Scientist: The target is the bacterial hydrogenase maturation factor HypA: MHELSITESILEIALRHAAGRRVVSVHLVIGELSSYVDESIQLFWQELTRGTLAEEAVLQFAREPGELLCLDCGKQFPVRTRDFICPHCQSASALPATGQDCYVDSIEVFE

The starting minibinder is: RRIDPNLYIDKDDNSIYTRDGTIVLSGRERRRRRRYRARLRAVLIRAIARALRRGNYALAARLAQ

Predicted starting complex, target first:
């Protein structure tokens, strides 16, 4: 399960950087070209954090815009629709350049 | 207190890496551990059960994929 593994990684990051303190919140940035669903991550978070210092910590989600690279003309362009058509040369041959990953931007901990 | 890890998680193997691409924790190595896989399977089962108890069958089906 893709969301389960990423949620476990988020918890690993949070606990390591909290260094024994309780976690209040975790700010996640998720690329728009990722397949991650916030609701799935949230549910896994609830189950994964039980009994840890991150129990009841709030996940805050933000989305990051994605860009595509046209394989025919080489120009990079923002995603406007899911058809992936290059606005410069009308090619349907484009691949994601950015926006497929997520990252942990910040965490808040109790002192 | 705010802490800014700025760490990325690889979409394919869930490795944890820095902005410059340095691997901090290998996703492949973690997933090879029997204990890691057993823990995640248990969490998955509990999460699916919770979605079903809430009547969210679309979410339950997604989690079971």
């Amino acid at each position: 399960m893709h969301e389960l593994s990423i949620t476990e990684s988020i918890l690993e990051i949070a606990l390591r950087h909290a260094a024994g303190r309780r976690v209040v919140s975790v700010h996640l940035v998720i690329g728009e070209l990722s397949s991650y669903v916030d609701e799935s991550i949230q549910l896994f978070w609830q189950e994964l954090t039980r009994g840890t210092l991150a129990e009841e910590a709030v996940l805050q989600f933000a989305r990051e815009p994605g860009e595509l690279l046209c394989l025919d003309c080489g120009k990079q362009f923002p995603v406007r629709t899911r058809d992936f058509i290059c606005p410069h040369c009308q090619s349907a041959s484009a691949l994601p350049a950015t926006g497929q990953d997520c990252y942990v931007d910040s965490i808040e901990v109790f002192e | 207190r705010r802490i800014d890890p700025n760490l990325y998680i690889d979409k394919d193997d869930n490795s944890i890496y820095t902005r410059d691409g340095t691997i901090v924790l290998s996703g492949r190595e973690r997933r090879r551990r029997r204990r890691y896989r057993a823990r995640l399977r248990a969490v998955l089962i509990r999460a699916i059960a919770r979605a079903l108890r809430r009547g969210n069958y679309a979410l339950a089906a997604r989690l079971a994929q």

Colleague: All structures and effects on binding here are computed predictions, not measurements.

Scientist: The first step gives the binder glutamate in place of Asp4, asparagine in place of Asp12 and tyrosine in place of Leu40. Only Leu40 has firm contacts, with the target's Leu4 and Glu8.

Colleague: That is a far poorer predicted binder, with no reliable docking. Tyrosine may crowd the target's helix, though the edits can't be separated.

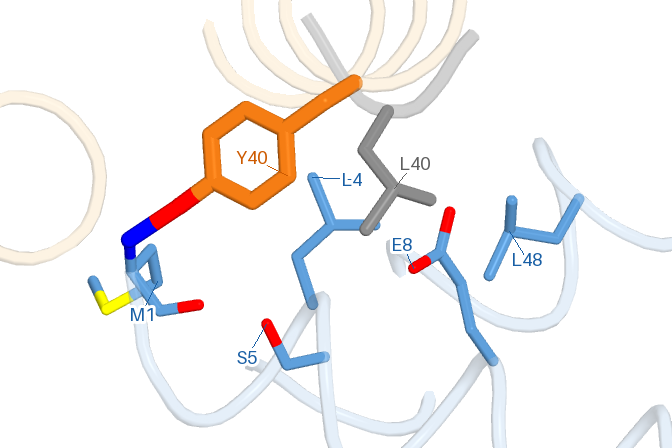
Tyrosine in place of Leu40 near target Leu4 and Glu8, with the old side chain gray, the new one orange and target residues blue. Throughout, dashed lines are the polar contacts of just the one model drawn; only those that persist from model to model count as bonds in the text.

Scientist: What about threonine in place of Tyr36, which rests on target Glu8, and histidine in place of Gln65, which grazes target Met1?

Colleague: The pair is computed to be unfavorable. Neither new residue holds a steady contact, and threonine is probably too short to cover Glu8.

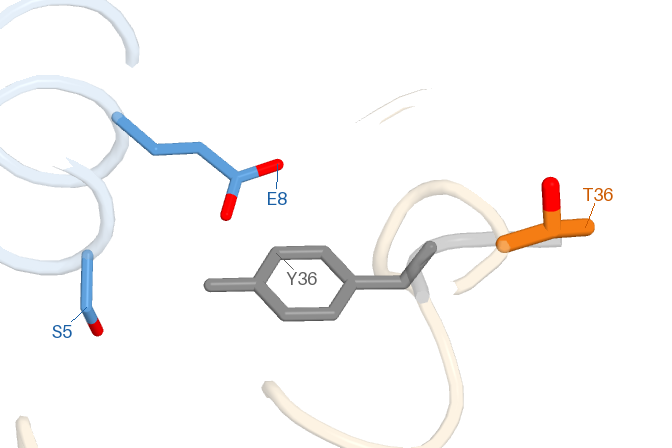
Threonine in place of Tyr36, with target Ser5 and Glu8.

Scientist: Take arginine in place of Tyr36, with methionine in place of both Arg62 and Leu63. Arg62 pairs with target Glu3 and hydrogen-bonds to Ser35 and Ser40; Leu63 touches target Ser40 and Phe44.

Colleague: Together they are computed to be strongly unfavorable, leaving the binder's placement uncertain. Methionine can't replace those polar bonds, which may contribute.

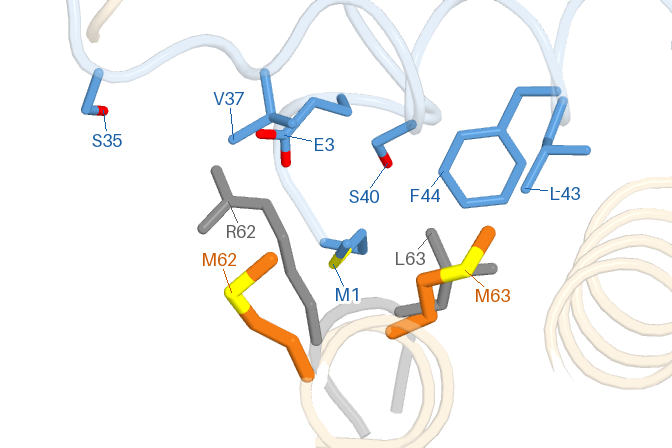
Methionine in place of Arg62 and Leu63, near target Glu3, Ser40 and Phe44.

Scientist: Next come threonine in place of Ile9, lysine in place of Ala47 and phenylalanine in place of Leu59. On the target, Ile9 lies against Ile6, Ile10 and Ile13, Ala47 against Leu43 and Phe44, and Leu59 against Glu39, Ser40 and Leu43.

Colleague: This is a much poorer predicted binder, lacking a credible complex. Polar groups at the first two sites plausibly clash with their greasy surroundings.

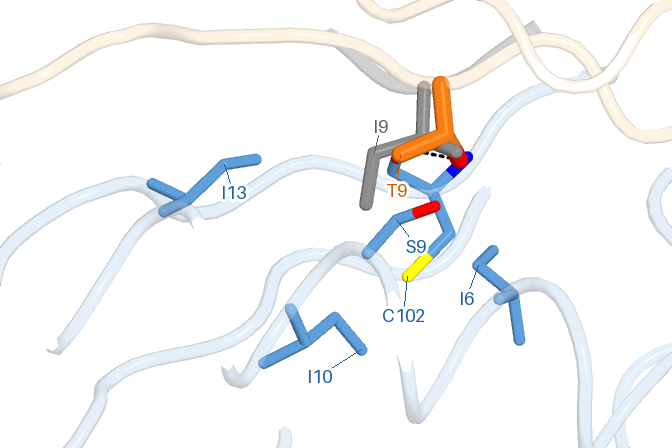
Threonine in place of Ile9, among target Ile6, Ile10 and Ile13.

Scientist: And proline in place of Lys11, methionine in place of Leu40 and tyrosine in place of Arg62? Lys11 contacts target Gln100 and Asp101, Leu40 covers Leu4, and Arg62 pairs with Glu3.

Colleague: That is a better predicted binder and becomes the current lead. Tyr62 hydrogen-bonds to target Glu3 and lies against Val37, Met40 keeps leucine's contacts, and Pro11 brushes target His2 and Tyr36. Tyrosine's mix of ring and hydroxyl may suit that partly polar site, but credit is shared.

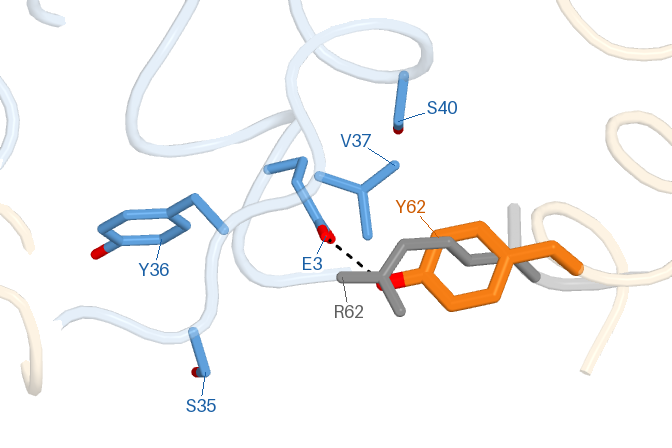
Tyrosine in place of Arg62, with target Glu3 and Val37.

Scientist: Now valine in place of Asn6, isoleucine in place of Leu7 and glutamine in place of Ala47. The first two pair through their backbones with target Val104, and Leu7 also meets Ile13 and His17; Ala47 faces target Phe44.

Colleague: The set is computed to be very unfavorable, without a dependable binding position. Again, a long polar residue at 47 may fit badly.

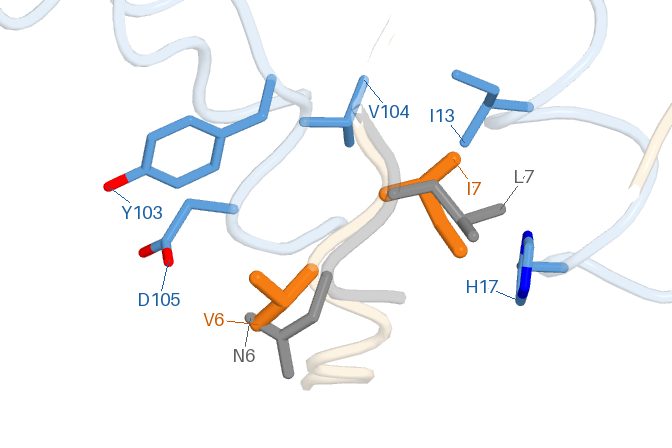
Isoleucine in place of Leu7 and valine in place of Asn6, near target Ile13, His17 and Val104.

Scientist: How about phenylalanine in place of Leu25, which touches target Glu12, and lysine in place of Leu63, which touches target Phe44?

Colleague: A far poorer predicted binder results, with no trustworthy arrangement. Burying a charge beside Phe44 could be costly.

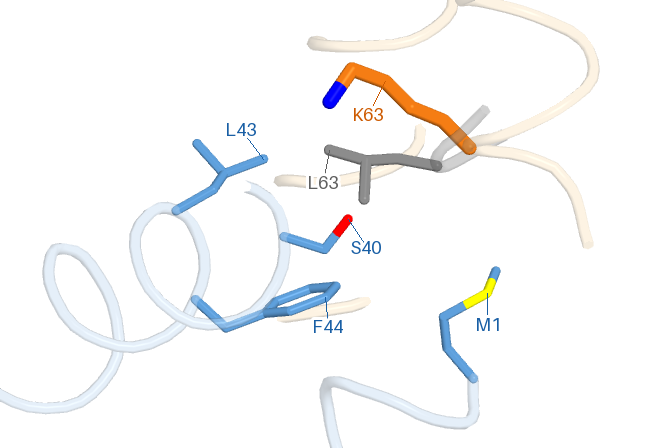
Lysine in place of Leu63, near target Met1 and Phe44.

Scientist: Consider alanine in place of Pro5, which contacts target Ile13, His17, Val104 and Ser106, plus isoleucine in place of Leu63, beside Phe44.

Colleague: These are computed to be favorable and join the current lead. Ile63 stays on Phe44, while binder Ala5 and Asn6 gain backbone hydrogen bonds to target Asp105. Alanine has the amide hydrogen that proline lacks, which probably improves strand pairing.

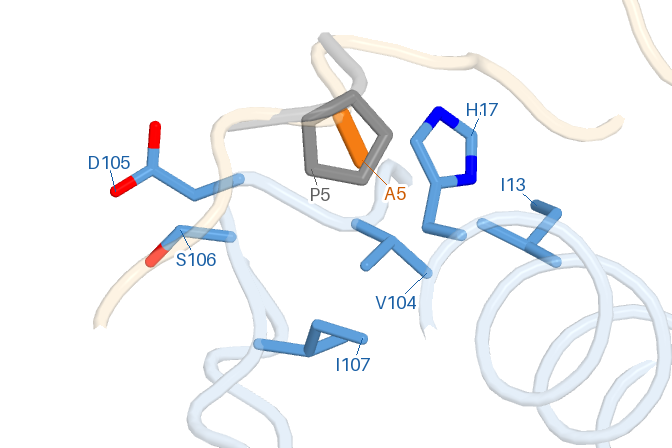
Alanine in place of Pro5, with target His17, Val104 and Asp105.

Scientist: What of phenylalanine in place of Tyr36, on target Glu8, and glutamine in place of Leu59, on target Glu39, Ser40 and Leu43?

Colleague: Predicted binding is about unchanged, so neither is kept. Phe36 still covers Glu8, suggesting the hydroxyl is dispensable. Gln59 retains Leu43 and hydrogen-bonds to Glu39's backbone.

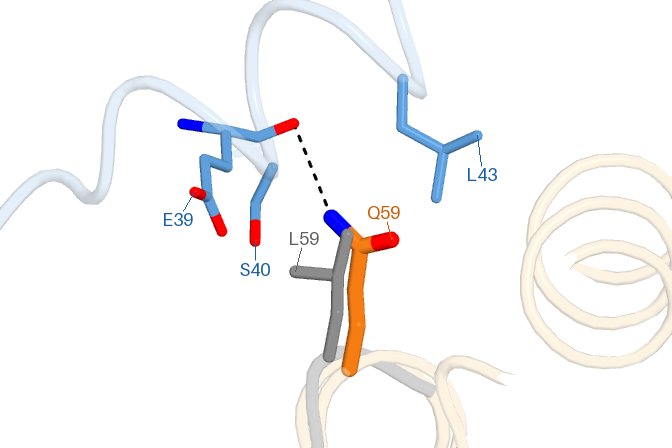
Glutamine in place of Leu59, with target Glu39, Ser40 and Leu43.

Scientist: Then phenylalanine in place of Arg1, histidine in place of Asn6 and tyrosine in place of Arg30. Arg1 pairs with target Val109 near the like-charged Arg21, and Asn6 with Val104 and Asp105. Arg30 makes a salt bridge to target Glu8 and a hydrogen bond to Ser9.

Colleague: It is a poorer predicted binder. Phe1 and His6 preserve the pairing and add contacts, but Tyr30 has no stable partner, which likely outweighs them.

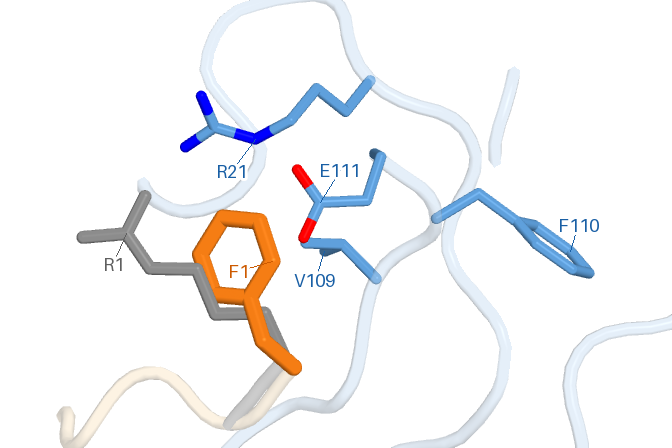
Phenylalanine in place of Arg1, with target Arg21, Val109 and Glu111.

Scientist: Suppose we use methionine in place of Ala5, valine in place of Leu25 and leucine in place of Ala47. Their respective target neighbors include His17, Glu12 and Phe44.

Colleague: The combination is computed to be unfavorable. Met5 and Leu47 touch more of the target, yet Val25 loses Glu12 and binder Asn6 loses its backbone bonds. Added bulk may pry the strands apart.

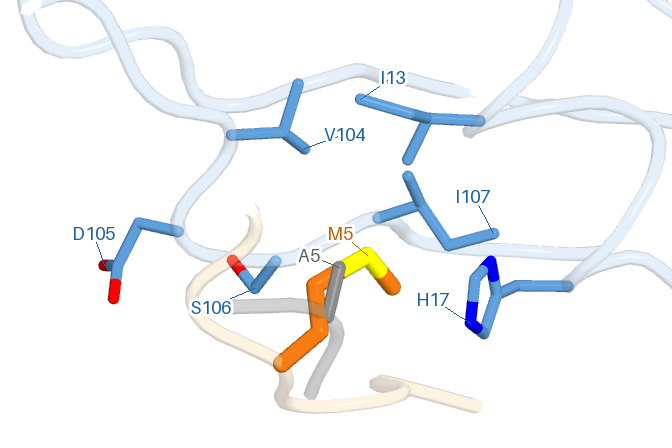
Methionine in place of Ala5, with target His17, Ser106 and Ile107.

Scientist: And tyrosine in place of Ile9, nestled among the target's isoleucines, with proline in place of Ala51, which skims target Leu43?

Colleague: That makes a poorer predicted binder. Tyr9 leaves target Ile10 and Ile13 for Ser5 and Tyr36, perhaps because the ring doesn't fit. Pro51 rests on Leu43 but may strain its own helix.

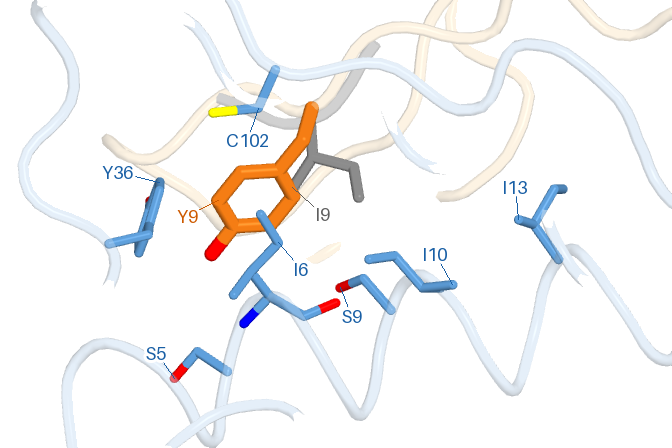
Tyrosine in place of Ile9, with target Ile6, Ile10, Ile13 and Tyr36.

Scientist: Here is tyrosine in place of Arg30, the partner of target Glu8 and Ser9, with lysine in place of Asn56, which hydrogen-bonds to target Glu39.

Colleague: They are computed to be unfavorable. Lys56 gains a salt bridge to Glu39, but Tyr30 again engages nothing steadily. Both setbacks with Tyr30 suggest this acidic patch prefers arginine.

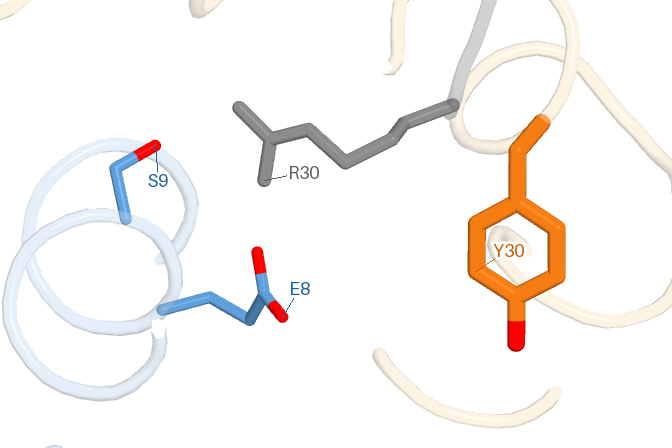
Tyrosine in place of Arg30, with target Glu8 and Ser9.

Scientist: What about tyrosine in place of Asn6, isoleucine in place of Arg46 and alanine in place of Leu59? Asn6 pairs with the target's strand, Arg46 touches target Glu47, and Leu59 covers target Leu43.

Colleague: The outcome is a poorer predicted binder. Tyr6 and Ile46 keep those contacts, but Ala59 hardly reaches Leu43, and binder Ala47 and Arg50 lose it too. Exposing that leucine is the likely cost.

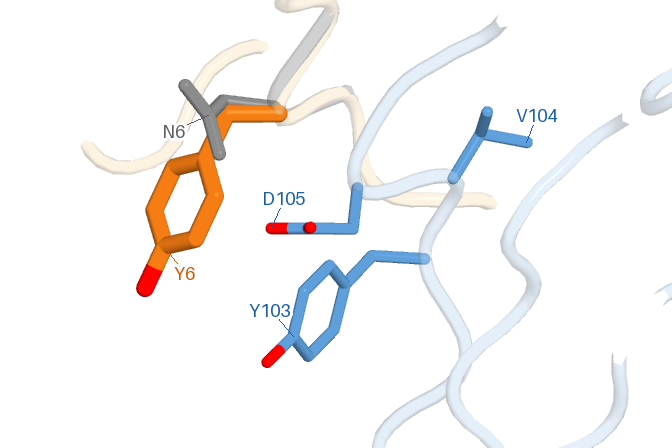
Tyrosine in place of Asn6, with target Tyr103, Val104 and Asp105.

Scientist: Take alanine in place of Asn14, arginine in place of Leu25 and glutamate in place of Arg54. On the target, Asn14 meets Ser5 and Ser9, Leu25 touches Glu12, and Arg54 hydrogen-bonds to Gln46.

Colleague: This is a better predicted binder, and the new current lead. Arg25 forms a salt bridge with target Glu12 despite nearby Arg16, and binder Arg30 switches there from Glu8. Ala14 adds contact with target Ile6, while Glu54 has no lasting partner. Charge matching and nonpolar packing may both help.

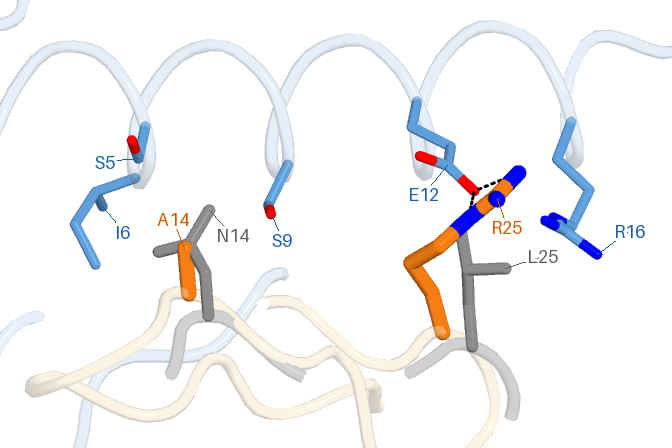
Alanine in place of Asn14 and arginine in place of Leu25, with target Ile6, Glu12 and Arg16.

Scientist: Now glutamate in place of Arg2, which binds target Asp105 and Ser106, and isoleucine in place of Asp4, which only grazes that area.

Colleague: They are computed to be highly unfavorable. Glu2 pairs with target Arg21 instead, Ile4 meets target His17 and Ile107, and binder Arg1 loses its backbone bond to Val109. The strand seems pulled out of alignment.

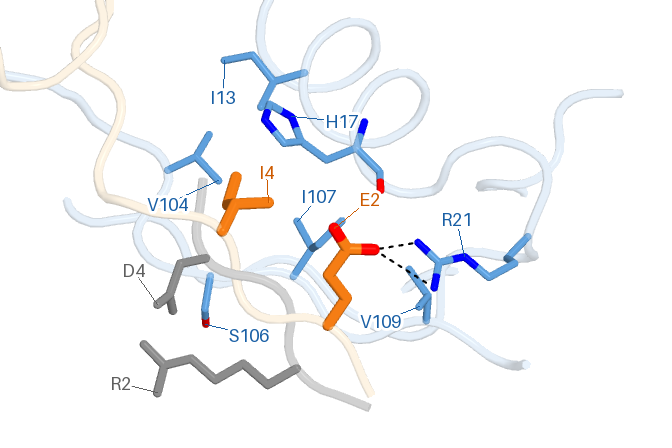
Glutamate in place of Arg2 and isoleucine in place of Asp4, with target His17, Arg21 and Ile107.

Scientist: And proline in place of the loosely engaged Asp4, lysine in place of Pro11 and glycine in place of Ala14? Pro11 contacts target His2 and Tyr36; Ala14 contacts target Ser5, Ile6 and Ser9.

Colleague: The effect is computed to be roughly neutral, so the current lead stays. Pro4 remains peripheral, Lys11 keeps Tyr36, and Gly14 keeps only its bond to Ser9. Binder Asp12 takes over the bond to His2, perhaps offsetting the losses.

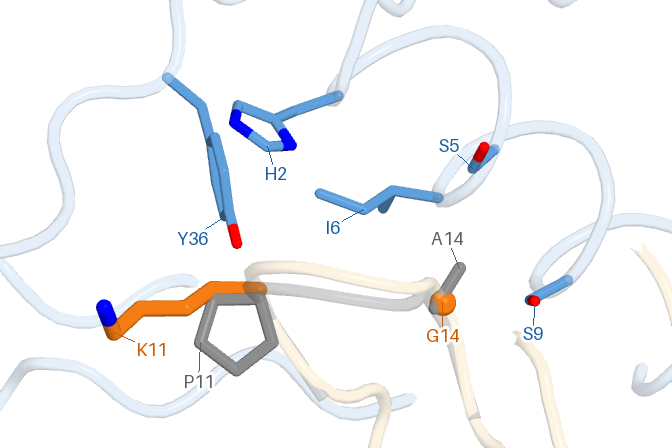
Lysine in place of Pro11 and glycine in place of Ala14, with target His2, Ser9 and Tyr36.

Scientist: Which design is best overall?

Colleague: The current lead, a far better predicted binder than the start, with a confidently modelled interface: RRIDANLYIDPDDASIYTRDGTIVRSGRERRRRRRYRARMRAVLIRAIARALREGNYALAAYIAQ

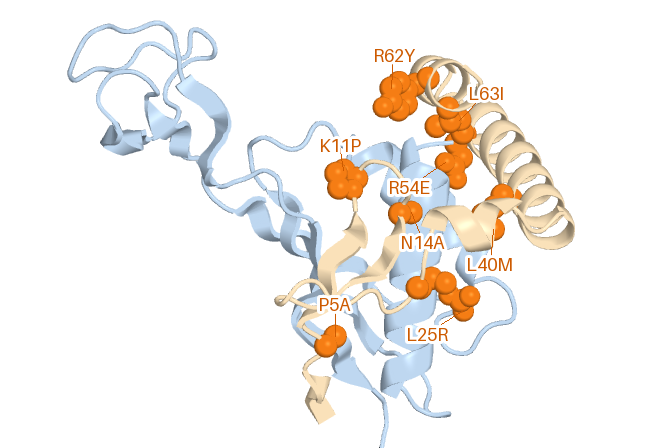
The final complex, with target pale blue, binder pale orange and side chains differing from the start as orange spheres.

Scientist: So what does this target want?

Colleague: The predictions favor backbone pairing along the target's Cys102 to Val109, with small alanine at binder position 5 and arginine at 2, facing target Asp105. They favor isoleucine at 9 among the target's isoleucines, an aromatic ring at 36 over Glu8, and arginines at 25 and 30 by Glu12. Around target Leu43 and Phe44, they favor alanine at 47, enough length at 59 and an aliphatic residue at 63, with tyrosine at 62 reaching Glu3. They disfavor polar groups at 9, 47 and 63, tyrosine at 9, 30 or 40, and reversing the charge at 2. Because the edits come in groups, each preference remains an inference.